The starting design was a 118-residue nanobody modelled against a bacterial glutaredoxin-like protein of the TM0996/MTH895 family.

Target sequence: MEIKVLGTGCNNCKKTKAVVADAIKELGLDVAVTEVQDIPSIMAYGVMSTPAIVIDEKVVSTGRVPAKSQVIQMIRQAS

Starting nanobody: QVQLVESGGGLVQPGGSLRLSCAASGFTIRDYLTIWVRQAPGKGPEWIAYIYRGEIYYRDDSTKGRFTISRDNAKNTLYLQMTSLKPEDTALYYCARPLYEDDLGFYRGPGTQVTVSS

Structure prediction before any mutation:
Amino acid sequence: MEIKVLGTGCNNCKKTKAVVADAIKELGLDVAVTEVQDIPSIMAYGVMSTPAIVIDEKVVSTGRVPAKSQVIQMIRQAS
Amino acid sequence: QVQLVESGGGLVQPGGSLRLSCAASGFTIRDYLTIWVRQAPGKGPEWIAYIYRGEIYYRDDSTKGRFTISRDNAKNTLYLQMTSLKPEDTALYYCARPLYEDDLGFYRGPGTQVTVSS
């Protein structure tokens, strides 16, 4: 499983990275989180807004900071 | 005030062509990332092509090679030339100026409907 956070480094992008990290920790997973900040690379995922979360190359969230419980659900659905 | 107004949509037969225009006001189109987006009924928005720092980018999908983005800086206008249109191209087409450096999303126009049907 590979998890990415898409965004140019805004405050909401930082919050989203933190929420994803907390979700991974609660689930007891050893999963690396990659940040994608380059605009052409972000756009290649097909998103229209940031922050965005990508799990195994599938976009699962865009344009908001999700709750930790929502991220946990996204991770479980991808497993 | 930022405003984007699209035109050039309509009803067209499969295999046909359309040229969409997006007239921008309140900002200089040359200085911003500008993008064509479409949204089919019941689906999320899908970007098609954009111009960023003078470079043109296309989504690598079924529109590749059929749609061409361009702009006229003197007219402050963005264009989308569409050819070989298919029924699955039926959507509301709009242009946008994304706010990746801001946390507010993007400015967009009301869109122009493109309907591809025999």

Residues are numbered sequentially along each chain, not by an antibody scheme. All structures and binding outcomes here were predicted by computation, and none was measured.

The nanobody's framework residues Val37, Pro45 and Trp47, together with Phe106 of CDR3, surrounded Met48 in a target loop. Trp47 also lay against target Gly46 and Met43, hydrogen-bonding to the latter's backbone. CDR2 covered a target helix, with Tyr50 on the helix's Met43, Tyr52 on its Ile39 and Pro40, and Tyr57 on its Pro40.

## Mutant 1

The interaction made by p.Pro98Leu + p.Leu99Gln + p.Asp103Glu was predicted to gain greatly in strength over the starting design. Within CDR3, Leu98 brushed target Ile39 where proline had made no lasting contact, position 99 stayed off the target, and position 103 exchanged a faint contact with target Asn12 for one with Thr8. The binder's unchanged Leu104 now packed against target Met43, Met48 and Ser49, suggesting that the loop had settled into a better fit. No single change could be credited, and all three entered the parent sequence, the best design so far.

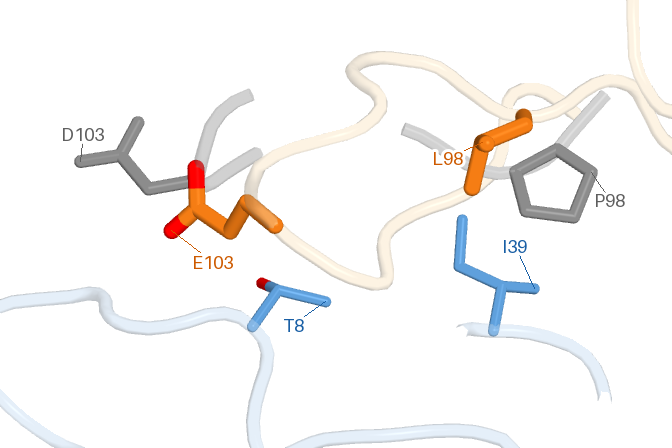
Changes p.Asp103Glu and p.Pro98Leu with target Thr8 and Ile39, the old binder laid onto the new pose (old side chains gray, new ones orange, target residues blue). Each close-up shows one of several predicted models, with close polar atoms joined by dashes; the discussion ignores those that don't recur across predictions.

## Mutant 2

The model indicated that p.Leu33Val + p.Glu103Leu + p.Phe106Leu greatly weakened the interface. Leu103 found hydrophobic contact with target Ile42 and Thr50, but Val33 in CDR1 no longer grazed target Ile39, and Leu106 lost target Met48. Binder Leu104 also left target Ser49 and Thr50. The new packing apparently could not repay these losses.

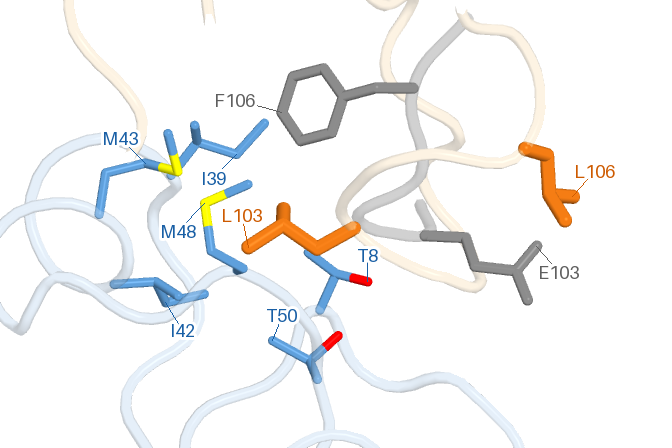
Changes p.Glu103Leu and p.Phe106Leu among target residues including Ile42, Met48 and Thr50.

## Mutant 3

Benchmarked against the parent sequence, p.Glu101Ile + p.Leu104His ranked lower for predicted binding. Ile101 rested on target Thr50, whereas glutamate had only skimmed target Thr8 and Ile39. His104, however, gave up leucine's packing against target Met43, Met48, Ser49 and Thr50 for a glancing contact with Asn12. The more polar ring may have suited that patch poorly.

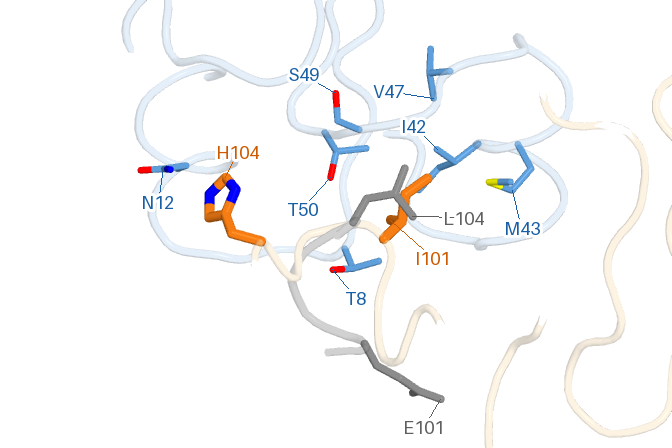
Changes p.Leu104His and p.Glu101Ile with target Asn12, Met43, Ser49 and Thr50, the old binder laid onto the new pose.

## Mutant 4

In the prediction, p.Arg59Tyr + p.Glu101His + p.Phe106Ile impaired binding. Arg59 had grazed target Gly46, while Tyr59 packed against target Met43 and bonded to its backbone. His101 lightly touched target Thr50, and Ile106 retained target Met48. Binder Leu33 and Leu98 gained target Met43, and Trp47 gained target Val47. Against this, Trp47 lost its hydrogen bond, Val37 left target Met48, and Leu104 left target Met43. New contacts seemed to have come at the expense of established ones.

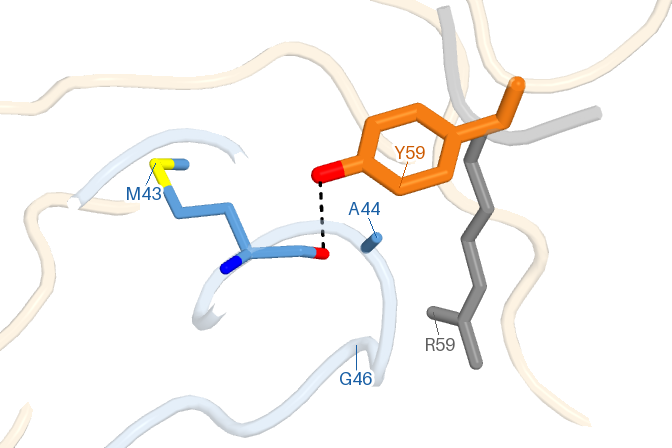
Change p.Arg59Tyr beside target Met43, Ala44 and Gly46.

## Mutant 5

Carrying p.Gly105Arg, the binder was expected to attach more firmly. Neither residue made a lasting contact with the target, so direct contacts did not explain the gain. Replacing a flexible glycine may have steadied CDR3. The change joined the parent sequence.

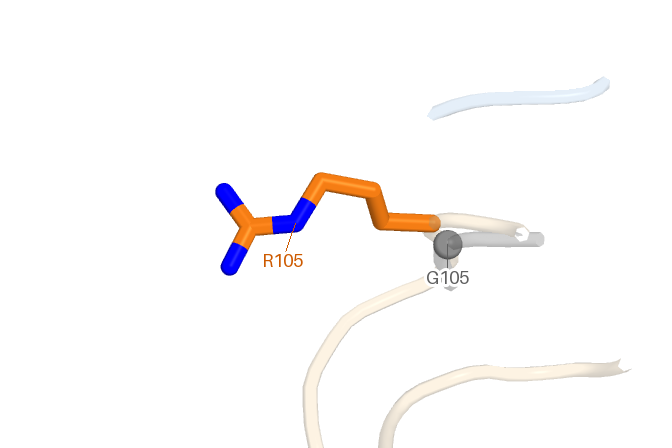
Change p.Gly105Arg, with no target residue near enough to be drawn.

## Mutant 6

The change p.Tyr50Asn made predicted binding weaker. Tyrosine had lain against target Met43, which the small, polar asparagine scarcely reached. Binder Phe106 picked up contact with that methionine, but the backbone of Leu104 lost a hydrogen bond to target Thr50. Aromatic rings pack well against methionine, and removing this one plausibly caused the decline.

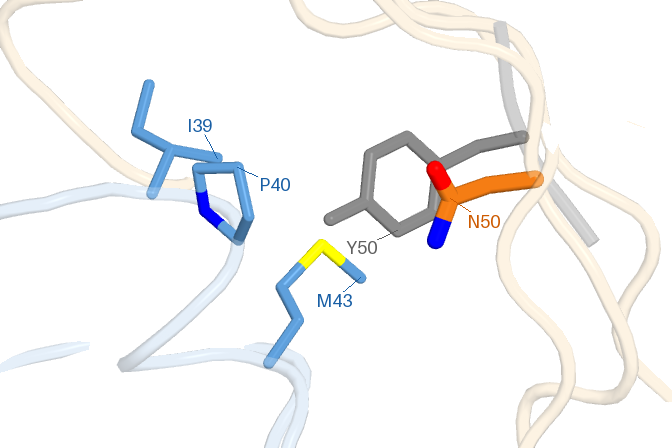
Change p.Tyr50Asn beside target Ile39, Pro40 and Met43.

## Mutant 7

The modelled interaction made by p.Thr28Asn + p.Glu103Asp kept roughly the strength of the parent sequence. Position 28 in CDR1 stayed off the target. Asp103 hydrogen-bonded to target Thr8 through its backbone, as Glu103 did in the parent, which may explain why shortening the side chain mattered little. Neither change was retained.

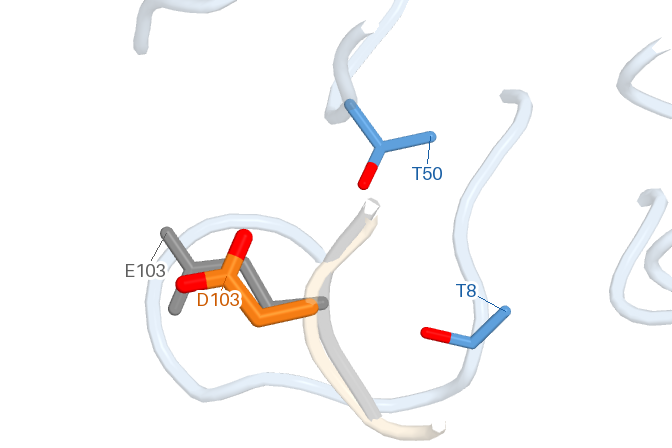
Change p.Glu103Asp with target Thr8 and Thr50.

## Mutant 8

According to the model, p.Leu98Pro + p.Glu103Asp severely weakened the interface. Leu98 had only brushed target Ile39, and the mutant could not be placed reliably enough to read its contacts. Because Asp103 had been tolerated in the preceding mutant, suspicion fell on proline, which restricts backbone shape. The starting design had nevertheless found a pose with both residues, so their effect apparently depended on the rest of the loop.

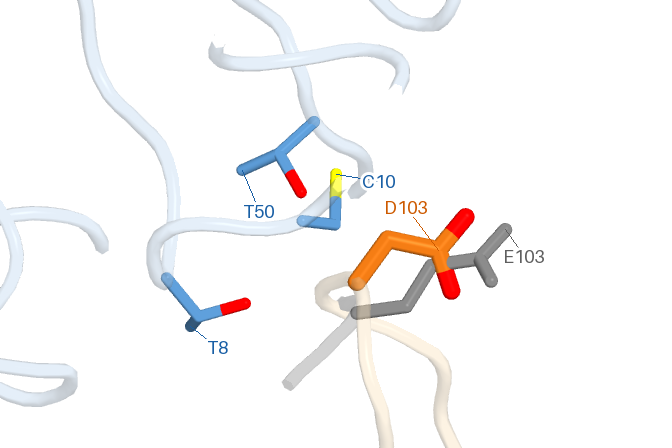
Change p.Glu103Asp with target Thr8, Cys10 and Thr50.

## Mutant 9

Set against the parent sequence, p.Leu98Tyr ranked lower for computed binding. Tyrosine packed more fully against target Ile39 than leucine had. Meanwhile, binder Glu103 lost its backbone bond to target Thr8, instead touching target Cys10 and bonding to Asn12. The larger ring may have nudged CDR3 out of a better arrangement.

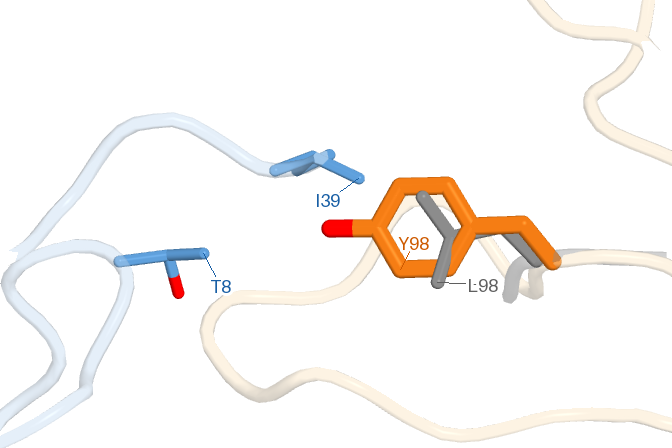
Change p.Leu98Tyr with target Thr8 and Ile39.

## Mutant 10

The change p.Tyr50Phe made little difference to predicted binding. Phenylalanine preserved the packing against target Met43 and also reached Pro40. Taken with the asparagine result, this suggested that the ring mattered and the hydroxyl was dispensable. The parent sequence kept tyrosine.

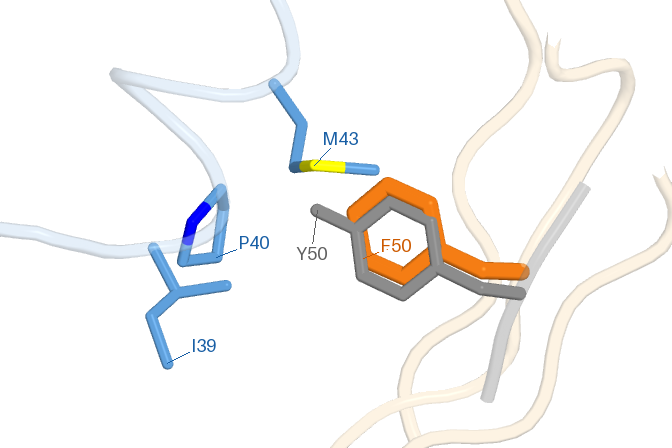
Change p.Tyr50Phe beside target Ile39, Pro40 and Met43.

## Mutant 11

With p.Tyr52Phe + p.Arg59Glu + p.Asp102Thr, the binder was predicted to attach far less firmly. Phe52 still covered target Ile39 and Pro40, Glu59 still grazed target Gly46, and Thr102 kept the backbone bond to target Thr8. The contacts therefore left the loss unexplained. Altered charge at positions 59 and 102 was one possible cause.

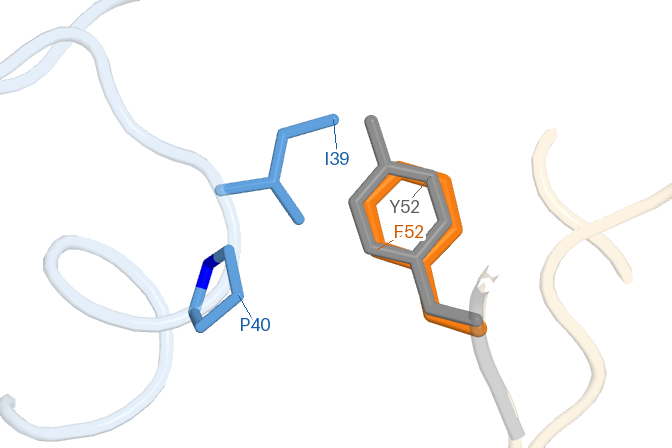
Change p.Tyr52Phe beside target Ile39 and Pro40.

## Mutant 12

The pair p.Leu104Asp + p.Phe106Ile made modelled binding much weaker. Asp104 stayed on target Ser49 and Thr50 and hydrogen-bonded to the latter, but lost leucine's contacts with target Met43 and Met48. Ile106 only skimmed target Met48 and Ser49. The pose shifted, and the backbones of binder residues 102 and 103 lost their bonds to target Thr8. New polar bonds seemed a poor substitute for the original fit.

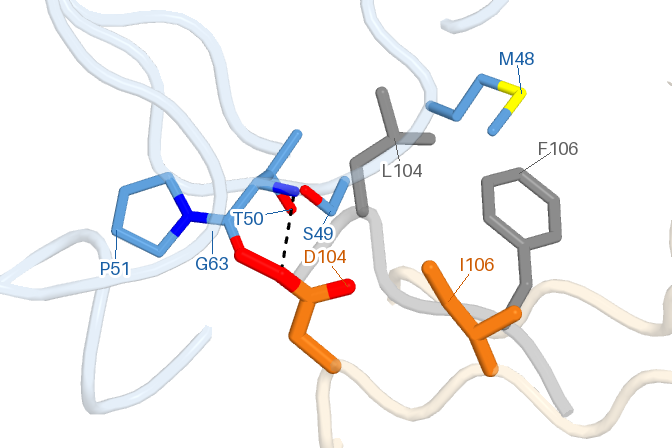
Changes p.Leu104Asp and p.Phe106Ile with target Met48, Ser49 and Thr50, the old binder laid onto the new pose.

## Mutant 13

The interaction made by p.Glu101His + p.Leu104Thr + p.Phe106Val was predicted to lose much strength against the parent sequence. His101 grazed target Cys10, Thr104 bonded to target Thr50 but left both methionines, and Val106 lost target Met48. The pose shifted again, bringing binder Tyr100 onto target Thr8, Ile39 and Thr50 while breaking the backbone bonds to Thr8. As before, a polar residue at 104 combined with a smaller one at 106 may have unseated the loop.

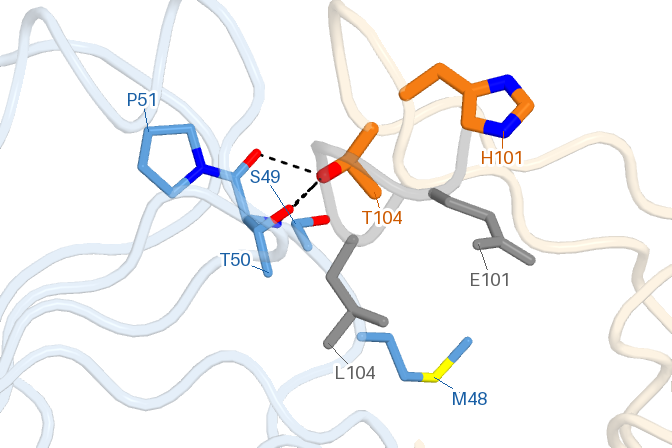
Changes p.Leu104Thr and p.Glu101His with target Met48, Ser49, Thr50 and Pro51, the old binder laid onto the new pose.

## Mutant 14

The model indicated that p.Leu33Trp + p.Leu98Phe + p.Phe106Ala sharply weakened the interface. No dependable pose emerged. Both leucines had lightly touched target Ile39, so larger rings might have crowded that region, while alanine removed the ring that had met target Met48. These possibilities could not be separated.

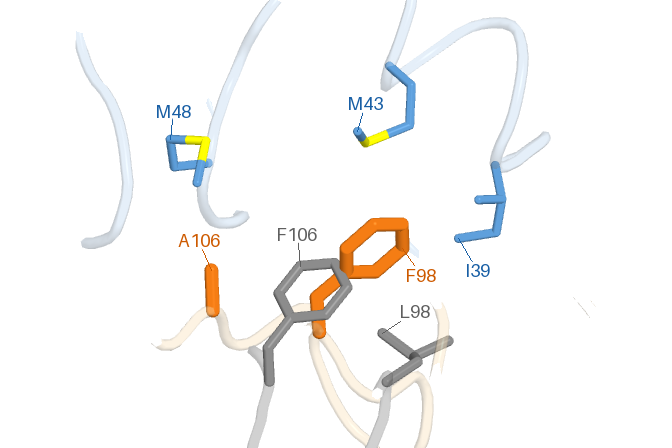
Changes p.Phe106Ala and p.Leu98Phe with target Ile39, Met43 and Met48.

## Mutant 15

Compared with the parent sequence, p.Tyr100Ser + p.Leu104Val ranked higher for predicted binding. Position 100 had no lasting target contact before or after. Val104 gave up target Met43 and Met48, but kept its hold on Ser49 and Thr50 and added a backbone-to-backbone hydrogen bond with Thr50. Binder Glu101 now packed against target Ile39. Valine favors an extended backbone and may have helped the chains pair, although serine could also have contributed. Both changes entered the parent sequence.

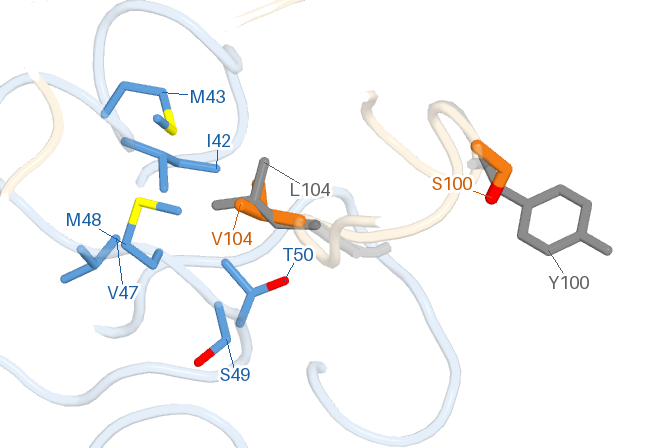
Changes p.Leu104Val and p.Tyr100Ser among target residues including Met43, Met48, Ser49 and Thr50.

## Mutant 16

The combination p.Tyr50Ser + p.Tyr57Phe + p.Phe106Leu was predicted to impair binding severely. The binder could not be positioned with confidence. In the parent, Tyr50 had met target Met43, Tyr57 target Pro40, and Phe106 both methionines. Losing the rings at 50 and 106 was a plausible cause, consistent with earlier mutants, but no change was isolated.

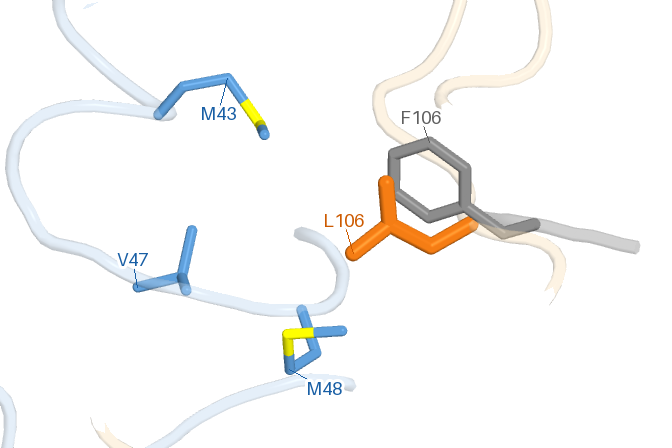
Change p.Phe106Leu with target Met43, Val47 and Met48.

## The resulting design

The best design was mutant 15, which had a confidently predicted interface and far stronger computed binding than the start. It carried p.Pro98Leu + p.Leu99Gln + p.Tyr100Ser + p.Asp103Glu + p.Leu104Val + p.Gly105Arg, all in CDR3.

Final sequence: QVQLVESGGGLVQPGGSLRLSCAASGFTIRDYLTIWVRQAPGKGPEWIAYIYRGEIYYRDDSTKGRFTISRDNAKNTLYLQMTSLKPEDTALYYCARLQSEDEVRFYRGPGTQVTVSS

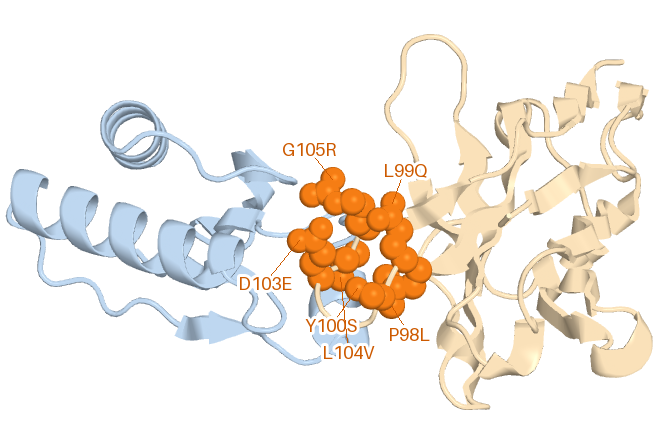
The whole final complex, with the target pale blue, the binder pale orange and side chains that differ from the start as orange spheres.

Against this target, the predictions favored a hydrophobic, largely aromatic surface around its Met43 and Met48, supplied by binder Val37, Pro45, Trp47, Phe106 and either tyrosine or phenylalanine at 50. Binder Tyr52 and Tyr57 covered the neighboring part of the target helix. Every mutant that replaced Phe106 fared worse, although each carried other changes too.

In CDR3, the predictions favored a loop that presented its backbone to the target, with residues 102 and 103 bonding to target Thr8 and residue 104 to target Thr50. That arrangement went with leucine at 98, either acidic residue at 103, valine or leucine at 104, and arginine at 105. They disfavored designs with proline or an aromatic ring at 98, a polar side chain at 104, or a small polar one at 50, and they did not reward extra contacts that displaced the existing backbone bonds.